The starting design was a nanobody set against a GAF domain-containing protein from an unclassified Sphingomonas.

Target sequence: MKQRPTDRSEMYVLSDPRRADRPGMSVALLDDIAHVAVRALGVDVAVIVMNRSVATWNTARVGVATTADETATVPARRSALADLVHPVAADAAGFAFYAATPVRDISGLRIGTLAILSRQPRAISEEDLVTFRKIATIVEQSR

Starting nanobody: DVQLQASGGGSVQAGGSLRLSCVASQNTPRINFMGWYRQVPGSQRERVALILLGYTLYAGSVEGRFTISRDNAKNSIYLQMNNLKPEDSAVYYCRAFSDQFYWGQGTQVTVSS

Predicted starting complex, target first:
């Protein structure tokens, strides 16, 4: 694990996250961005969790992509993949590589997390970090 | 601010072709995302094709028939639409990201059987 943001990554809203697919355009875009992250960075999973506000955490939109052909859009699978944004869950699920970065609004407030995961150990190059930050910037503007 | 102008829509018979164009008002080298979306009345806009960080993605329903391309010198993207079907009828919108997301005006595509 080369990178692990820990400030908000372990806060998990279990009680009633709103369905992330309700603004359909935004969820579809997050899935597209996650798909590109998987391809561009050569990882197995990308997860994007977008929250409305830290103070009023009651809705999350989730983008997910995996190298496996399927059904990441099926609600139960989406929930299981979204949980991998948490490094403890990723470790328990057998991922050897985890990196995450906060997603922030223009004021600097954290509004989400972008995580990438691989089942194989790997290093992350300086060029990969640039690509990872570019992807996060696009996510920051997708809300 | 980026303004996007889409054109090239029209009416065509099934099996025909159309080419949509979208011109950005500002420097496209800083645009990391450009794409085409479509909307039929009563539905949400759906992604048709996009270029994101040099990678292309297509809706499954158009893959193999539509091709997105980019011409940075003209600040433009294109959607070549071949073998058009009646279900491709929609208002088509281009979208871009530079410092934020922008939408273009829609252009109507109508495919008759």
């Amino acid at each position: 694990m080369k990178q692990r943001p820990t400030d908000r990554s372990e806060m998990y809203v279990l009680s009633d996250p709103r369905r992330a697919d309700r603004p359909g355009m935004s969820v579809a875009l997050l899935d597209d961005i996650a798909h590109v992250a998987v391809r561009a960075l050569g990882v197995d999973v990308a997860v994007i969790v977008m929250n409305r506000s830290v103070a009023t955490w009651n809705t999350a939109r989730v983008g997910v992509a995996t190298t496996a052909d399927e059904t990441a859009t099926v609600p139960a699978r989406r929930s299981a993949l979204a949980d991998l944004v948490h490094p403890v869950a990723a470790d328990a699920a057998g991922f050897a590589f985890y990196a995450a970065t906060p997603v922030r609004d223009i004021s600097g407030l954290r509004i989400g997390t972008l995580a990438i995961l691989s089942r194989q150990p790997r290093a992350i190059s300086e060029e990969d970090l640039v690509t990872f930050r570019k992807i996060a910037t696009i996510v920051e503007q997708s809300r | 601010d980026v303004q996007l102008q889409a054109s090239g829509g029209g009416s065509v018979q099934a099996g025909g072709s159309l080419r949509l164009s979208c011109v950005a008002s500002q420097n496209t080298p800083r645009i990391n995302f450009m794409g085409w979306y479509r909307q039929v009345p009563g539905s949400q806009r759906e992604r048709v094709a996009l270029i994101l960080l040099g990678y292309t993605l297509y809706a499954g329903s158009v893959e193999g028939r539509f091709t997105i391309s980019r011409d940075n010198a003209k600040n433009s993207i294109y959607l070549q639409m071949n073998n058009l079907k009646p279900e491709d009828s929609a208002v088509y919108y281009c979208r871009a990201f530079s410092d934020q997301f922008y939408w273009g005006q829609g252009t109507q595509v109508t495919v008759s059987s």

Structures and outcomes are all computed rather than measured, with each binding change reflecting how a structure prediction model rated that variant's interface. Numbering runs sequentially along each chain, not by an antibody scheme.

The nanobody lay across two helical stretches of the target, M25 to A40 and T131 to S142. Its CDR2 touched both: L50, L52, Y55, T56 and L57 followed the first stretch, while L53 reached the second. From CDR3, F97 and F101 rested against the second, and F101 shared the target's L29 with F33 of CDR1. Framework residues Y37, R45 and W103 gathered around the target's M25, and R47 formed a salt bridge with the target's D32.

Y55H+Q100R ranked far higher than the start and became the working design. In CDR2, histidine covered the same target residues as tyrosine had, V36, R39 and A40, with a smaller ring. In CDR3, Q100 had only grazed the target's Q141, and arginine found no lasting partner. These contacts do not explain the gain, and neither mutation can be credited alone.

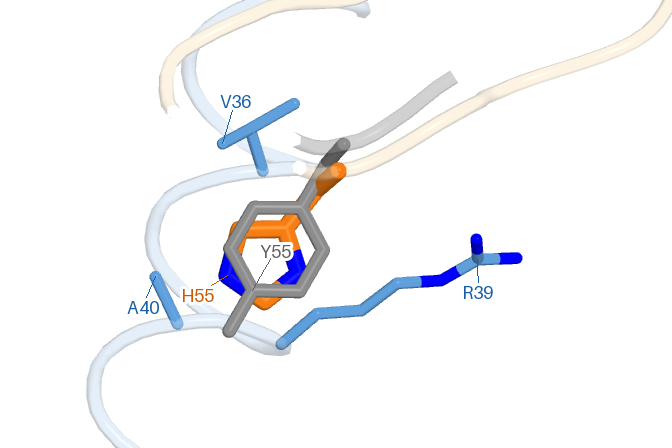
Y55H beside target V36, R39 and A40, with the old side chain in gray, the new one in orange and target residues in blue. These views use one predicted model apiece and draw its polar contacts as dashes; the text counts only contacts that most of the models share.

With F97A+F101N, predicted binding was much weaker, and the nanobody could no longer be placed reliably. Of these CDR3 rings, F97 had lain against the target's I138 and Q141, and F101 against M25, L29 and I138. Removing both probably uncovered too much nonpolar surface, although their separate shares of the loss are unknown.

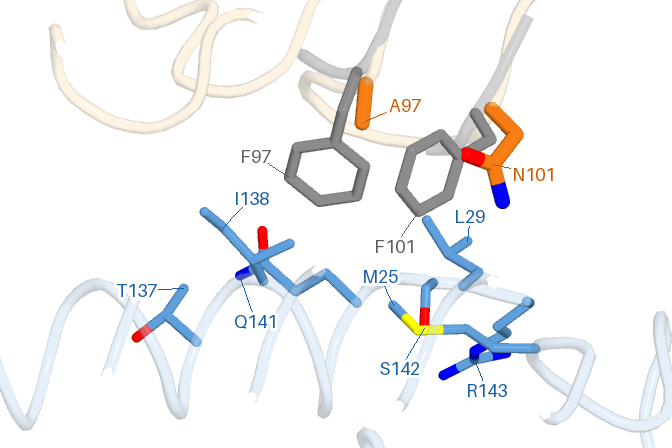
F97A+F101N laid onto the earlier pose, with target M25, L29, I138 and Q141 among the residues drawn.

L50E was expected to reduce affinity sharply. This CDR2 leucine had rested on the target's D32, the partner of the binder's R47. Glutamate would put a negative charge beside another in a confined space, a likely reason why no convincing complex emerged.

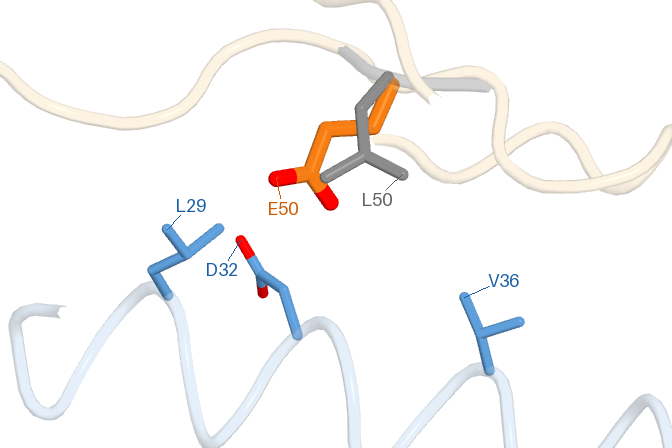
L50E laid onto the earlier pose, near target L29, D32 and V36.

L50M+L57E also ranked far lower, leaving the binding mode uncertain. Both leucines had touched the target's D32, and L57 also covered H35 and V36. Methionine is a fairly mild substitute, whereas glutamate again brought acid toward acid and gave up nonpolar cover. That makes L57E the likelier culprit, but it was not isolated.

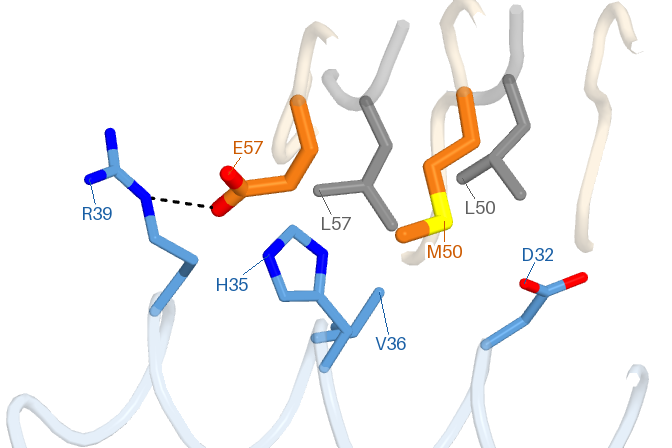
L50M+L57E with target D32, H35, V36 and R39.

D99H left predicted binding essentially unchanged and was not kept. Aspartate and histidine alike only brushed the target's Q141, so this CDR3 side chain seemed too peripheral for its charge to matter.

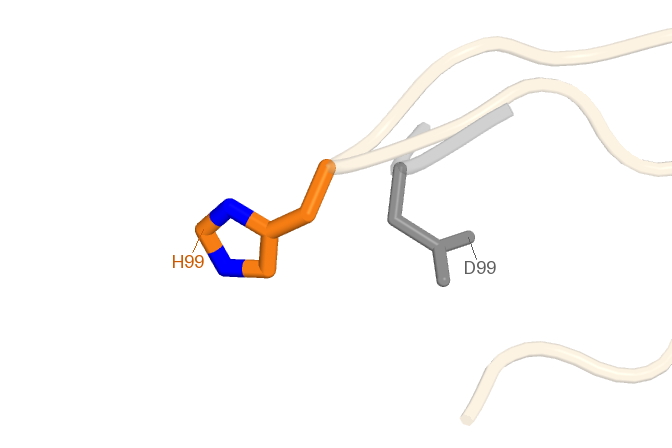
D99H, with no target residue close enough to be drawn.

T56S was predicted to diminish binding. This CDR2 residue hydrogen-bonded to the target's R39 through its backbone, and serine preserved that bond, so the contacts offer no explanation. Threonine's branched side chain may help hold the local backbone in shape.

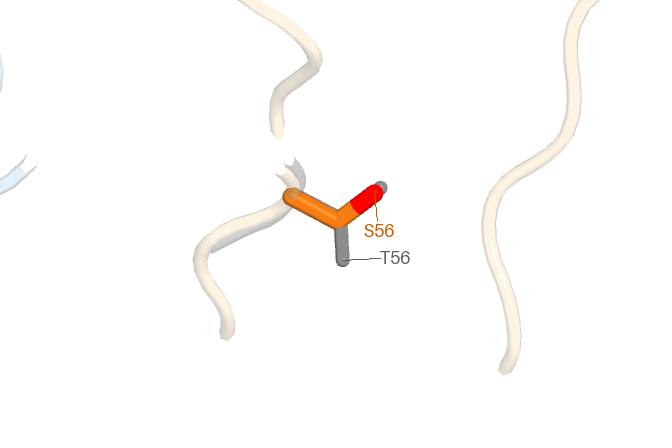
T56S, with no target residue near enough to appear.

Predicted binding was far weaker for L53Q, which had no dependable placement on the target. The CDR2 leucine had nestled against the target's K134 and I135. Isoleucine and the hydrocarbon stem of lysine make a greasy surface, where a polar amide would probably shed water without gaining hydrogen bonds in return.

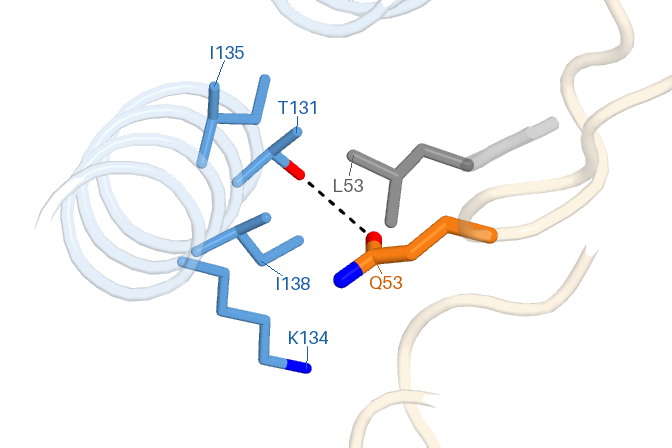
L53Q with target T131, K134, I135 and I138.

L52Y+F97Y ranked much lower, again without a well-defined complex. L52 of CDR2 had sat on the target's I33 and V36, where a rigid tyrosine ring may be too bulky. F97Y added just a hydroxyl near the target's I138 and Q141, but either mutation could have contributed.

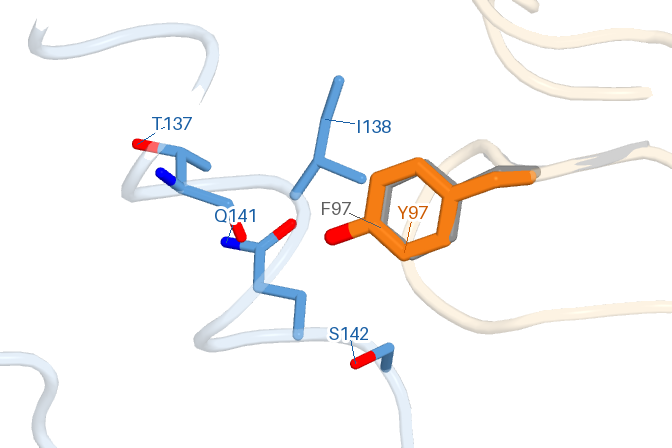
F97Y laid onto the earlier pose, with target T137, I138, Q141 and S142.

F97L was expected to enhance affinity and joined the working design. Leucine retained the ring's contacts with the target's I138 and Q141, and the binder's L52 and L53 now reached I138 as well. The smaller CDR3 side chain may have let CDR2 settle closer to this helix.

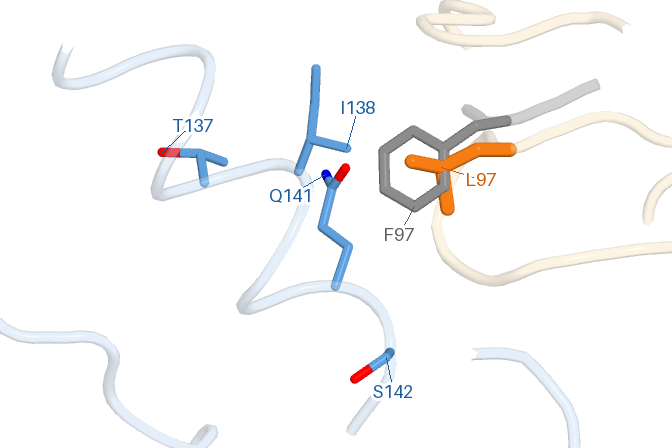
F97L with target T137, I138, Q141 and S142.

L52Y+L53M was predicted to diminish binding greatly, and its orientation was unresolved. L52 had spanned the two helices through the target's I33, V36 and I138, with L53 alongside on K134, I135 and I138. Both replacements were largely hydrophobic, suggesting that shape mattered too. L52Y had now appeared in two poorly ranked pairs, which cast suspicion on it without clearing L53M.

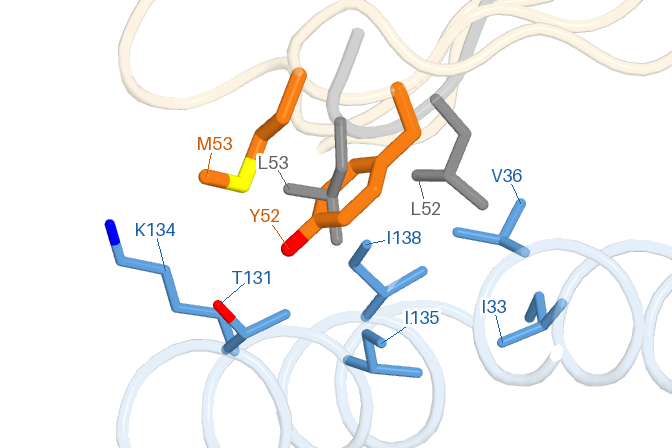
L52Y+L53M with target I33, V36, T131, K134, I135 and I138.

For L50Y+L97M, predicted binding was far weaker and no reliable fit was found. Tyrosine may have crowded the space that L50 occupied against the target's D32. Methionine could plausibly follow L97 along the target's I138 and Q141, but its own effect could not be separated.

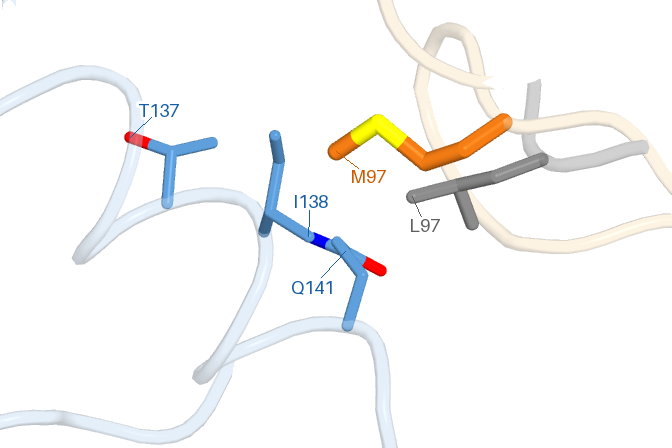
L97M with target T137, I138 and Q141.

L50P+L57F ranked far below the working design and gave no trustworthy arrangement. Proline would restrict the backbone and remove much of the side chain that met the target's D32. Phenylalanine would force a broad ring into L57's place against the target's D32, H35 and V36. Either could have disturbed the seating of CDR2.

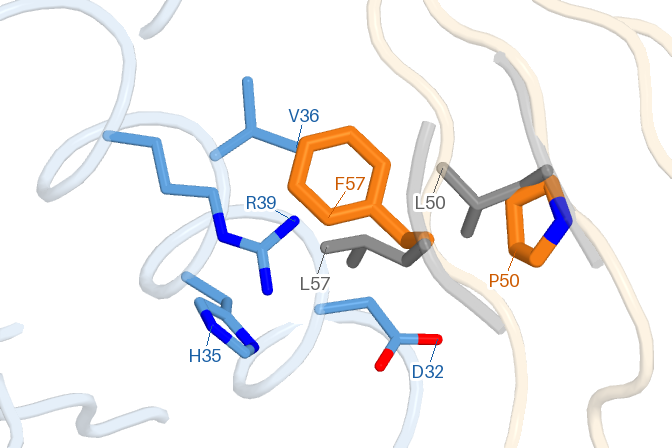
L50P+L57F laid onto the earlier pose, with target D32, H35, V36 and R39.

A large reduction in affinity was expected from L52W+L53T, whose position on the target was also uncertain. Tryptophan was probably too big for L52's place among the target's I33, V36 and I138. Threonine, shorter and more polar than leucine, would cover less of the target's K134, I135 and I138.

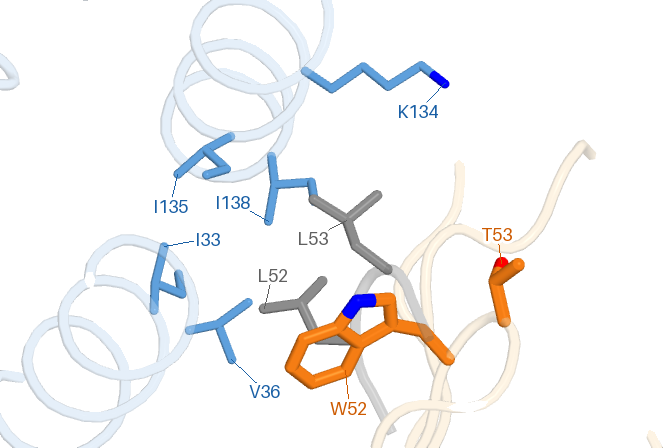
L52W+L53T laid onto the earlier pose, with target I33, V36, K134, I135 and I138.

N32D+L97S was predicted to boost binding, and both mutations were carried forward. The binder's residue 32, in CDR1, only skimmed the target's I138 before and after. Serine exchanged leucine's packing for a hydrogen bond to the target's Q141, and the backbone of neighboring S98 bonded to Q141 too. The binder's R95 gained a salt bridge to D21 in a target loop, and its R45 regained contact with M25. Meanwhile, its L53 lost the target's I138 and its H55 lost R39. A shift toward polar contacts around CDR3 may have outweighed those losses, though neither mutation was tested alone.

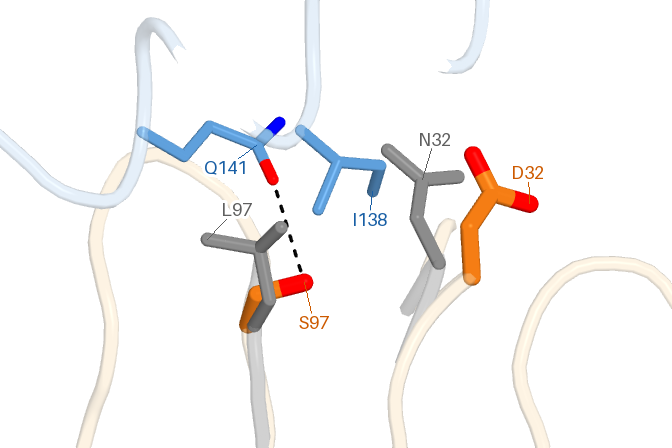
N32D+L97S with target I138 and Q141, the old binder laid onto the new pose.

H55G ranked lower. Histidine had covered the target's V36 and A40, and glycine, lacking a side chain, kept no stable contact. The binder's D32 and L53 both came to rest on the target's I138, but apparently this did not offset the lost cover or the added backbone flexibility.

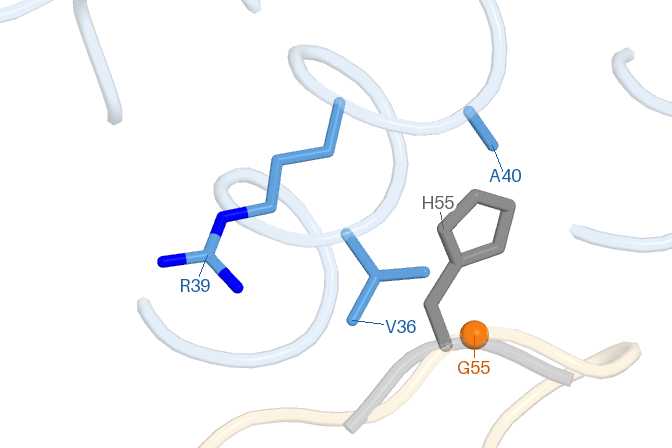
H55G with target V36, R39 and A40.

The best design overall therefore carried N32D+Y55H+F97S+Q100R. It ranked far higher than the start, and its interface was predicted with confidence.

Final nanobody: DVQLQASGGGSVQAGGSLRLSCVASQNTPRIDFMGWYRQVPGSQRERVALILLGHTLYAGSVEGRFTISRDNAKNSIYLQMNNLKPEDSAVYYCRASSDRFYWGQGTQVTVSS

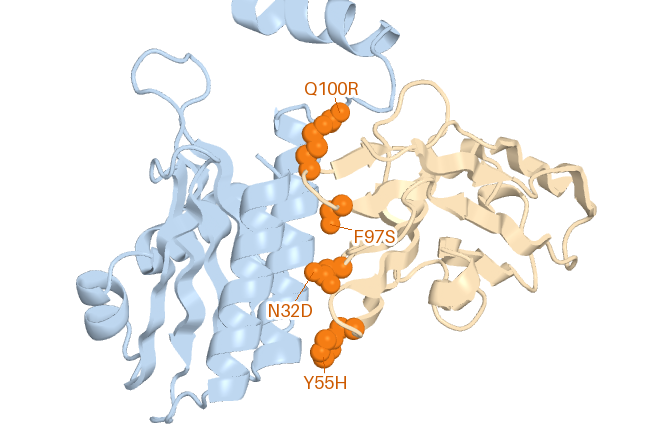
The whole final complex, with the target in pale blue, the binder in pale orange and side chains that differ from the start as orange spheres.

The predictions favor a binder that lays medium-sized aliphatic side chains across this target's helices. Leucines at binder positions 50, 52, 53 and 57 covered the target's D32, I33, H35, V36, K134, I135 and I138, and every variant that altered any of them ranked far lower. The clearest warnings are against an acid at 50 and a polar amide at 53. Large rings at 50, 52 and 57 also look unfavorable, though they were tried only in pairs. Nearby, the predictions prefer histidine to glycine at 55, over the target's V36 and A40, and threonine to serine at 56.

The binder's F33, R45, F101 and W103 covered the target's M25 and L29 and seem worth retaining, as do the salt bridges from its R47 and R95 to the target's D32 and D21, although none was tested individually. Position 99 tolerated histidine, while position 97 offered room for improvement. There, leucine outranked phenylalanine, and serine, together with N32D, ranked higher still, suggesting a smaller side chain that can hydrogen-bond to the target's Q141.